Designing a minibinder against a type I restriction endonuclease

A phenylalanine on one of the target's strands stands out at this site, because a strand, a helix and several loop residues of the starting binder all gather around it. The target is a type I restriction endonuclease from bacterium YRD2003, possibly a single domain of it, and the binder has 68 residues. Every structure and every effect on binding here is computed rather than measured.

Target: MSVDETNEKRFESDIEADMLAGGYTRNNDTYDAENALYLDTLIRFVKATQPKSWQRFELQSGTPEKFAKAFQNAVDMDGLLSVMRNGFKHRGIPFRVCYFKPESGLNQTAVEQYAANEITVNRQWYYSADNKNSVDMVIAVNGIPVFAFELK

Starting binder: MIINFLGLEWEMVSDKETGEPVLESLSPKYPVKIKIVKFNLKVKSEEERKKKMYEFLKEVFGKVLDER

Backbone model:
Amino acid sequence: MSVDETNEKRFESDIEADMLAGGYTRNNDTYDAENALYLDTLIRFVKATQPKSWQRFELQSGTPEKFAKAFQNAVDMDGLLSVMRNGFKHRGIPFRVCYFKPESGLNQTAVEQYAANEITVNRQWYYSADNKNSVDMVIAVNGIPVFAFELK
Amino acid sequence: MIINFLGLEWEMVSDKETGEPVLESLSPKYPVKIKIVKFNLKVKSEEERKKKMYEFLKEVFGKVLDER
Repeated sequence: MSVDETNEKRFESDIEADMLAGGYTRNNDTYDAENALYLDTLIRFVKATQPKSWQRFELQSGTPEKFAKAFQNAVDMDGLLSVMRNGFKHRGIPFRVCYFKPESGLNQTAVEQYAANEITVNRQWYYSADNKNSVDMVIAVNGIPVFAFELK
Repeated sequence: MIINFLGLEWEMVSDKETGEPVLESLSPKYPVKIKIVKFNLKVKSEEERKKKMYEFLKEVFGKVLDER
């Protein structure tokens, strides 16, 4: 019998520690389960990087809840990768939720936009009420859950 | 296909229960899998789903996460 890592040893603790040492951050914002987002995180990103678009949205009676629904509708229509790469429009207002690494570092604006991304790790994430035997850890980009880790 | 991420090796396979592409860890220490949240279910072909997952991983790992 091996005195190795038991089946009870937590993947989450080991991998989370490596991620934090490697520059990921832990997100302390509350998860918005209705909208399936760390919504405060996402809105903070949009406000910081796109203040004019956010101002236009608010002038059209935009709210955090309306933004979340517009984002999720865009993901449902175009897919998560497309929305992450290209953003989406709502009532004529363009939004970016993520900035991909620029092909070159010569465009300082693009470099600063890419640097604004916040990549976080969160534990005890439940995107479904069905299965409780999985690893409950998620990687989120600007508050958008992207990768879920589960026990296989 | 072997994908390197988080200092580990992962294999893309079809999840037996859902048919969705997932990454399974090749590490005996970490028997876990990675799913893409809200992955596009509109594509019916298993091979097209794997291709779309590969595209997602290539773009996000390489251009967003800047993993080391």

That phenylalanine is target F147. Beside it, binder residues 31 to 37 pair backbone to backbone with the target stretch from V146 to K152, while the binder's helix lies against target L81, M84 and R85. Each mutant is made from the running best, initially the starting binder, and compared with it. All replacements are in the binder.

1. The first mutant combines F5W, I36P and S45T. F5 rests on target I139 and I36 on F147, while S45 has no lasting contact. Computed binding goes up, and this becomes the running best. W5 keeps I139 and adds a hydrogen bond to target Y24, P36 only grazes the target, and binder F39 reaches target L80. The indole's hydrogen bond may help, though its effect is not isolated.

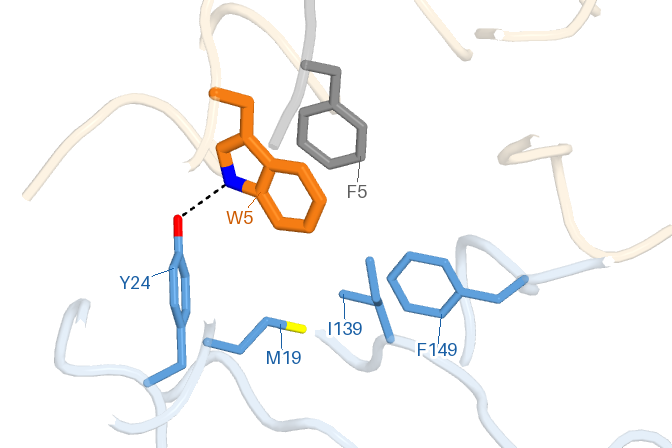
F5W is shown with target M19, Y24, I139 and F149, the old side chain in gray, the new in orange and the target residues in blue. Dashes in these pictures mark polar contacts in a single prediction; the description keeps to bonds found in a majority of the models.

2. Next come F56Y and F61D. F56 lies against target L81, M84, V146 and F147, and F61 also touches F147. Predicted binding is much weaker. Y56 loses M84 and V146, and D61 merely brushes target Y24. A hydroxyl and a carboxylate are probably costly to bury on this hydrophobic surface.

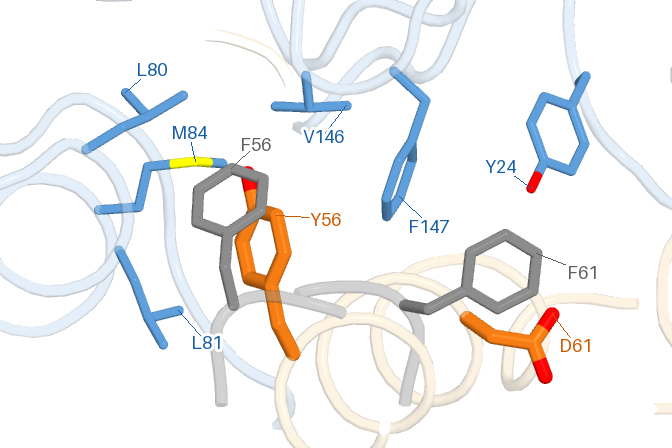
F56Y and F61D appear with target Y24, L81, M84, V146 and F147.

3. E24Q, K35R and F61N replace residues that respectively graze target K152, form a salt bridge with E150 and touch F147. The set is predicted to be deleterious. R35 preserves the bridge, Q24 has no stable partner, and N61 trades F147 for a hydrogen bond to target Y24. Lost aromatic packing is the likeliest cause.

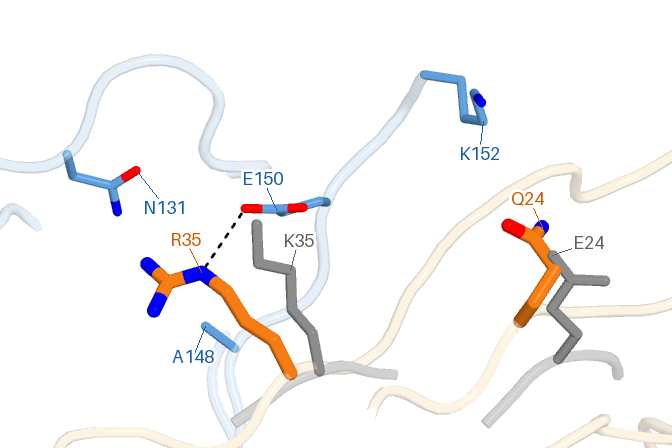
K35R and E24Q are drawn near target A148, E150 and K152.

4. K63R and R68D alter loop residues with no lasting target contact in the running best. Computed binding is essentially unchanged, and neither is kept. The new side chains also find no partner, which presumably explains the indifference.

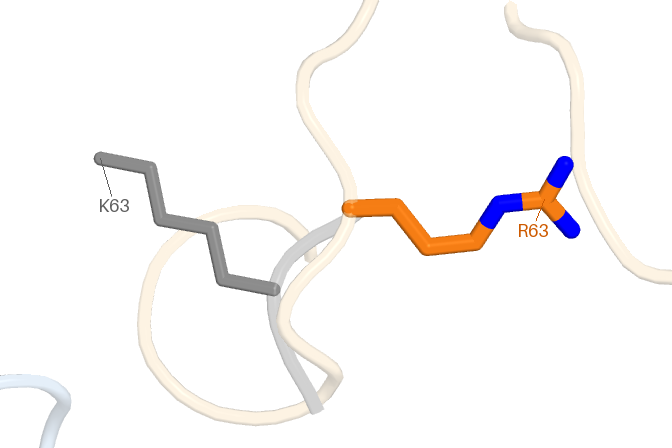
K63R is shown with the old binder laid onto the new pose and no target residue near enough to draw.

5. This mutant carries Y30I and L65F. Y30 leans on target F11 and D14, whereas L65 is unengaged. Computed binding goes down. I30 retains only F11, while F65 reaches target I119, I139 and F147. Losing the tyrosine may outweigh that added packing, or the new ring may fit poorly.

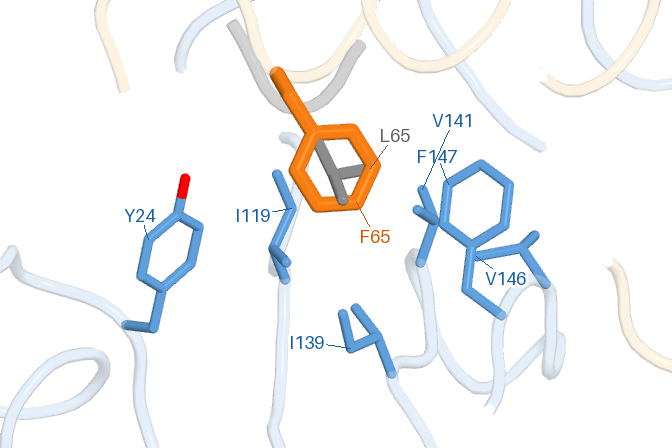
L65F appears with target I119, I139, V141 and F147.

6. E24Y, F61W and L65G come together. F61 touches target F147, E24 skims K152, and L65 has no regular partner. Predicted binding is weaker. Yet W61 hydrogen-bonds to target Y24 and spreads over I119, I139, V141 and F147, with the other new residues unengaged. The contacts do not explain this result.

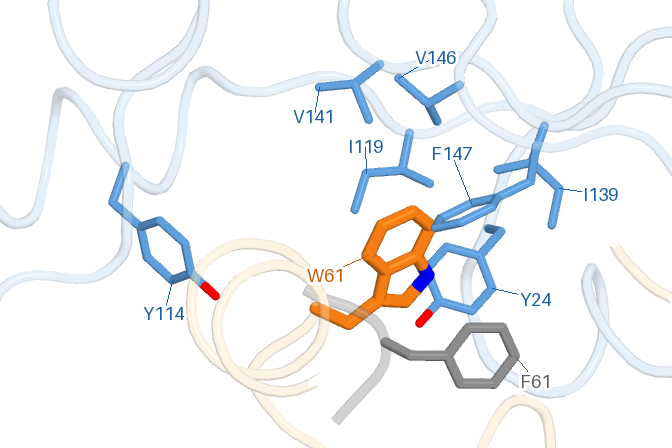
F61W is drawn among target Y24, I119, I139, V141 and F147, with the old binder laid onto the new pose.

7. Among the residues changed by K29D, P31N and L65E, only P31 holds the target, through a backbone hydrogen bond with K152. The combination is predicted to be neutral and is set aside. N31 keeps that bond and adds further contact with K152, apparently for little net gain. D29 and E65 remain free.

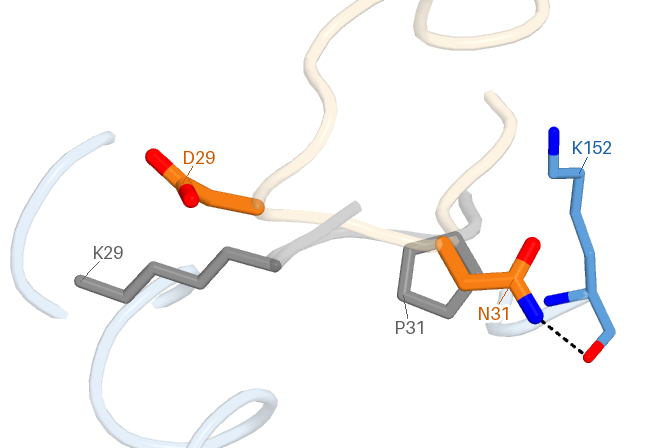
P31N and K29D appear with target K152, the old binder overlaid on the new pose.

8. E24K and Y30R put positive charges where E24 grazes target K152 and Y30 meets F11 and D14. Computed binding drops. R30 touches only F11, K24 finds no partner, and binder P31 loses its backbone bond to K152. This end of the strand pairing may be loosening.

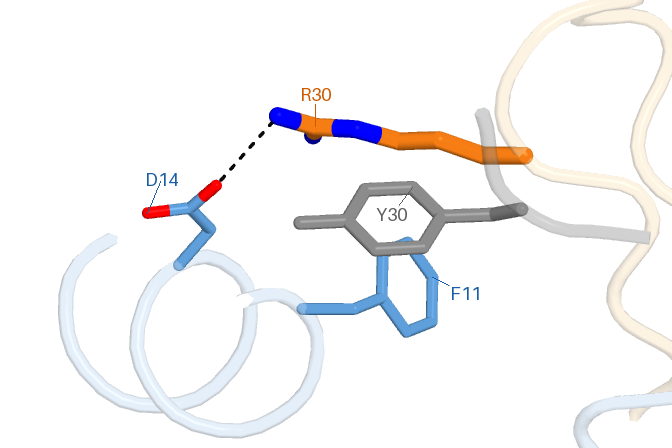
Y30R is shown beside target F11 and D14.

9. K33R and E59D both conserve charge. K33 lies along target E150 and K152, while E59 bridges to R85 and touches F100. The pair is predicted to be deleterious. R33 keeps the same partners, and D59 holds R85 but leaves F100. The bulkier arginine or the lost packing could be responsible, despite contacts gained elsewhere.

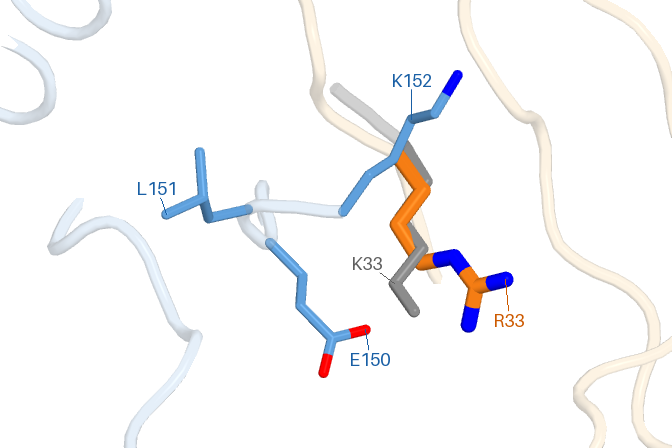
K33R is drawn with target E150, L151 and K152.

10. Now consider K29E, K35L and G62P. K29 and G62 have no stable contacts, while K35 pairs with the backbone of target A148 and bridges to E150. Predicted binding is stronger, and all three enter the running best. E29 forms a salt bridge with target R10, and P62 settles against target Y24. L35 gives up the E150 bridge but retains the packing and backbone bond. The new loop contacts plausibly outweigh that loss.

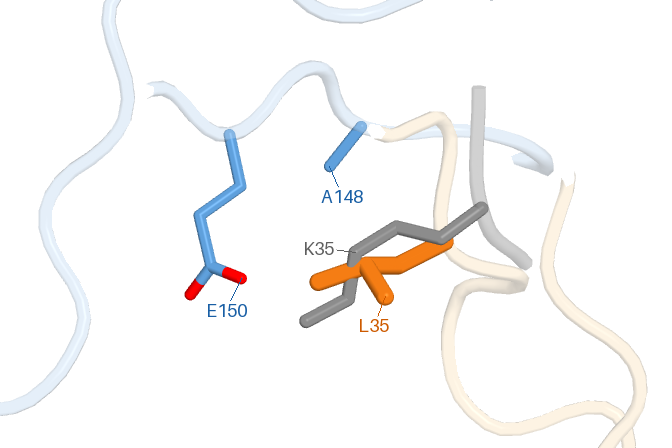
K35L appears beside target A148 and E150.

11. F56Y is paired with F61M. F56 now touches target L81, M84, F100, V146 and F147, and F61 nestles among target Y24, I119, I139, V141 and F147. Computed binding falls sharply. Y56 loses V146, and M61 keeps only I139 and F147. Both sites seem to suit phenylalanine, although the two effects cannot be separated.

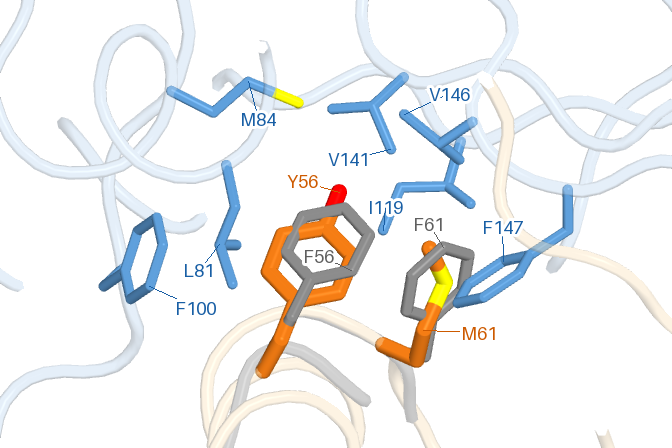
F56Y and F61M are shown among target L81, M84, F100, I119, V141, V146 and F147.

12. Y30R returns with K33D. Y30 hydrogen-bonds to target R10 and D14 and touches F11, while K33 pairs with the E150 backbone. Predicted binding is about the same, so the running best stands. R30 bridges to target D18 and D33 to K152. These charge pairs may offset the loss of the tyrosine's contacts and of binder E29's bridge to R10.

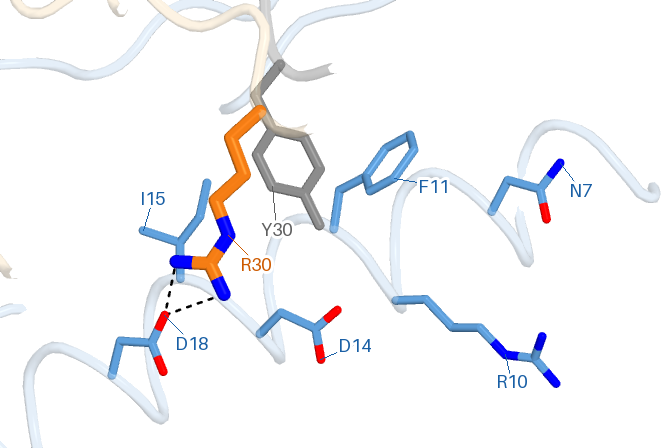
Y30R is drawn with target R10, F11, D14 and D18.

13. N40K accompanies E59D. N40 skims target V75, D76 and G79, and E59 engages R85, F100 and the K101 backbone. Computed binding rises, and both are carried forward. K40 gains a salt bridge with D76, while D59 keeps its predecessor's partners. Since E59D also appears in the deleterious mutant 9, the lysine is the likelier contributor.

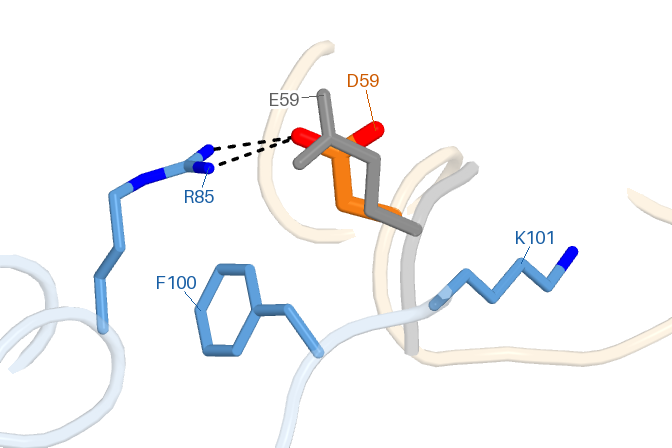
E59D appears with target R85, F100 and K101.

14. M53L and K63R change a helix residue touching target F147 and a loop residue grazing K101. Predicted binding weakens. L53 still meets F147, and R63 reaches target D18 and G22, but binder K42 shifts from target D76 and G79 to M77. That shift, or the fit of a branched leucine, may cost more than the new salt bridge with D18 returns.

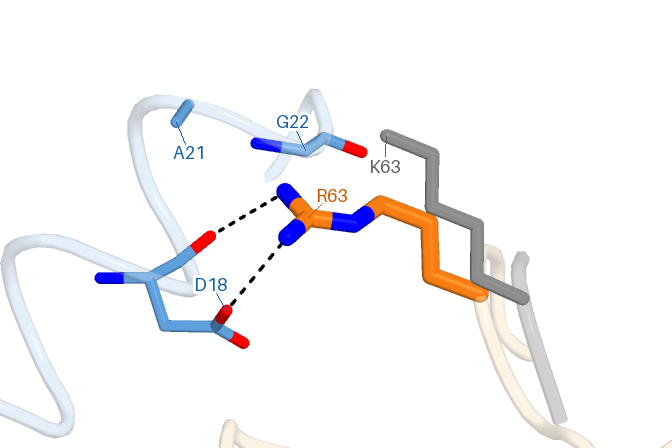
K63R is shown near target D18, A21 and G22.

15. This mutant joins L8F, V37E and K63R. L8 brushes target F11 and I15, and K63 brushes K101, whereas V37 sits among W125 and P145 to A148. The set is predicted to be strongly deleterious. F8 lies against F11 and I15, and R63 against target G22. E37 keeps its backbone bond but loses W125, F147 and A148, suggesting that this nonpolar niche accepts charge poorly.

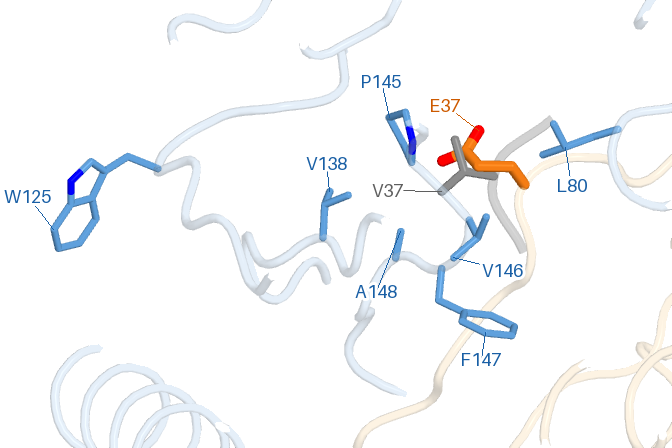
V37E is drawn among target W125, P145, V146, F147 and A148.

16. L8F comes with K33R and E46P. L8 lightly touches target F11 and I15, K33 contacts E150 and K152, and E46 is unengaged. Computed binding goes down. F8 packs more fully and R33 bridges to E150, but binder V37 loses target W125, and binder K42 loses target D76 and G79. Proline may disturb the helix, though either larger side chain could also be responsible.

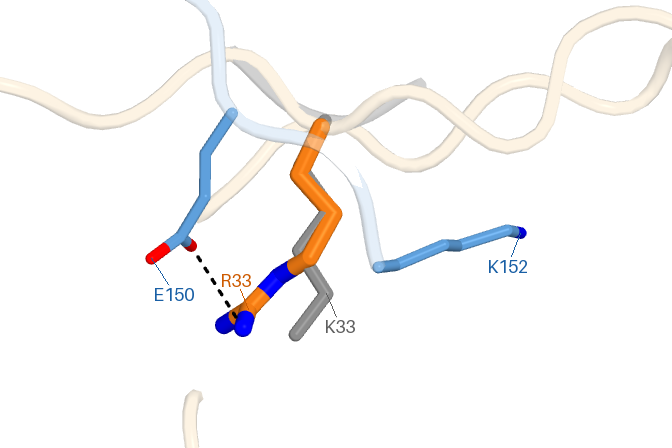
K33R appears beside target E150 and K152.

17. L8F and K63R are tested as a pair, replacing light contacts with target F11, I15 and K101. Predicted binding is weaker. F8 meets F11 and I15 and R63 bridges to target D18, but binder Y30 loses its hydrogen bond to target D14, perhaps through a shift in pose. Mutant 15 differs only by V37E, which points to that replacement for its steeper fall.

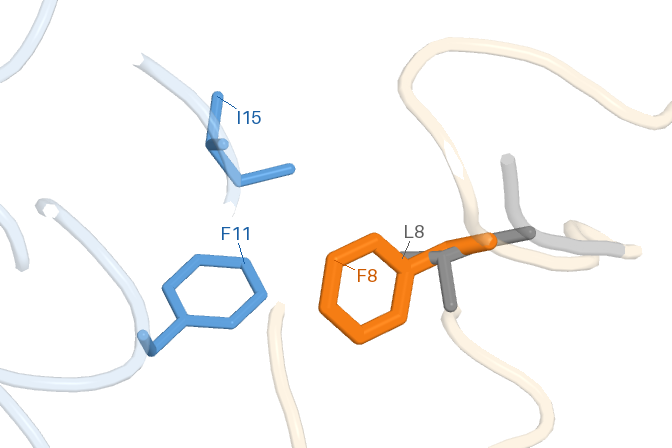
L8F is shown with target F11 and I15.

The best design overall is mutant 13, which carries F5W, K29E, K35L, I36P, N40K, S45T, E59D and G62P. Its predicted binding is much stronger than the starting binder's, and its interface is modelled with confidence.

Final binder: MIINWLGLEWEMVSDKETGEPVLESLSPEYPVKILPVKFKLKVKTEEERKKKMYEFLKDVFPKVLDER

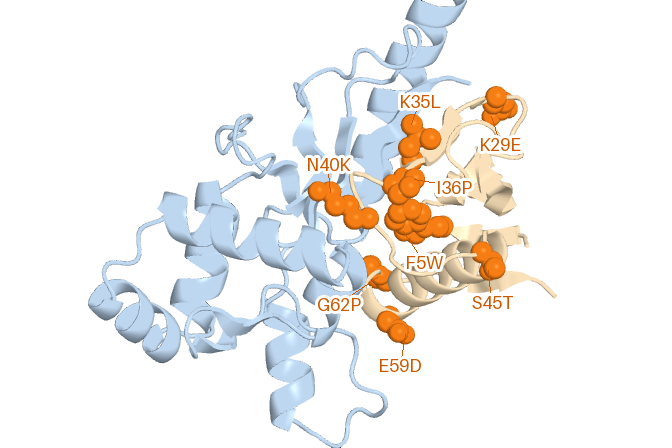
The final complex has the target in pale blue and the binder in pale orange, with side chains that differ from the start as orange spheres.

The predictions favor a binder that pairs its backbone with target V146 to K152 and surrounds target F147 with nonpolar side chains. At the core, that means phenylalanines at binder positions 56 and 61 and a small hydrophobic residue at 37, supported by I34, F39, M53 and L57. Positions 31, 33 and 35 bond through their backbones and accept some variety. Around the rim, the favored design offers W5 and P62 to target Y24, Y30 to target F11 and D14, acids at 29 and 59 to target R10 and R85, and a lysine at 40 to target D76, although none of these is tested alone.

The predictions disfavor glutamate at binder position 37 most clearly. Mutants with tyrosine at 56, any tested substitute for F61, phenylalanine at 8 or arginine at 33 also lose computed binding, always in company with other replacements. Added contacts do not reliably strengthen predicted binding, so the favored approach is to preserve the hydrophobic core and strand pairing while matching charges at the edge.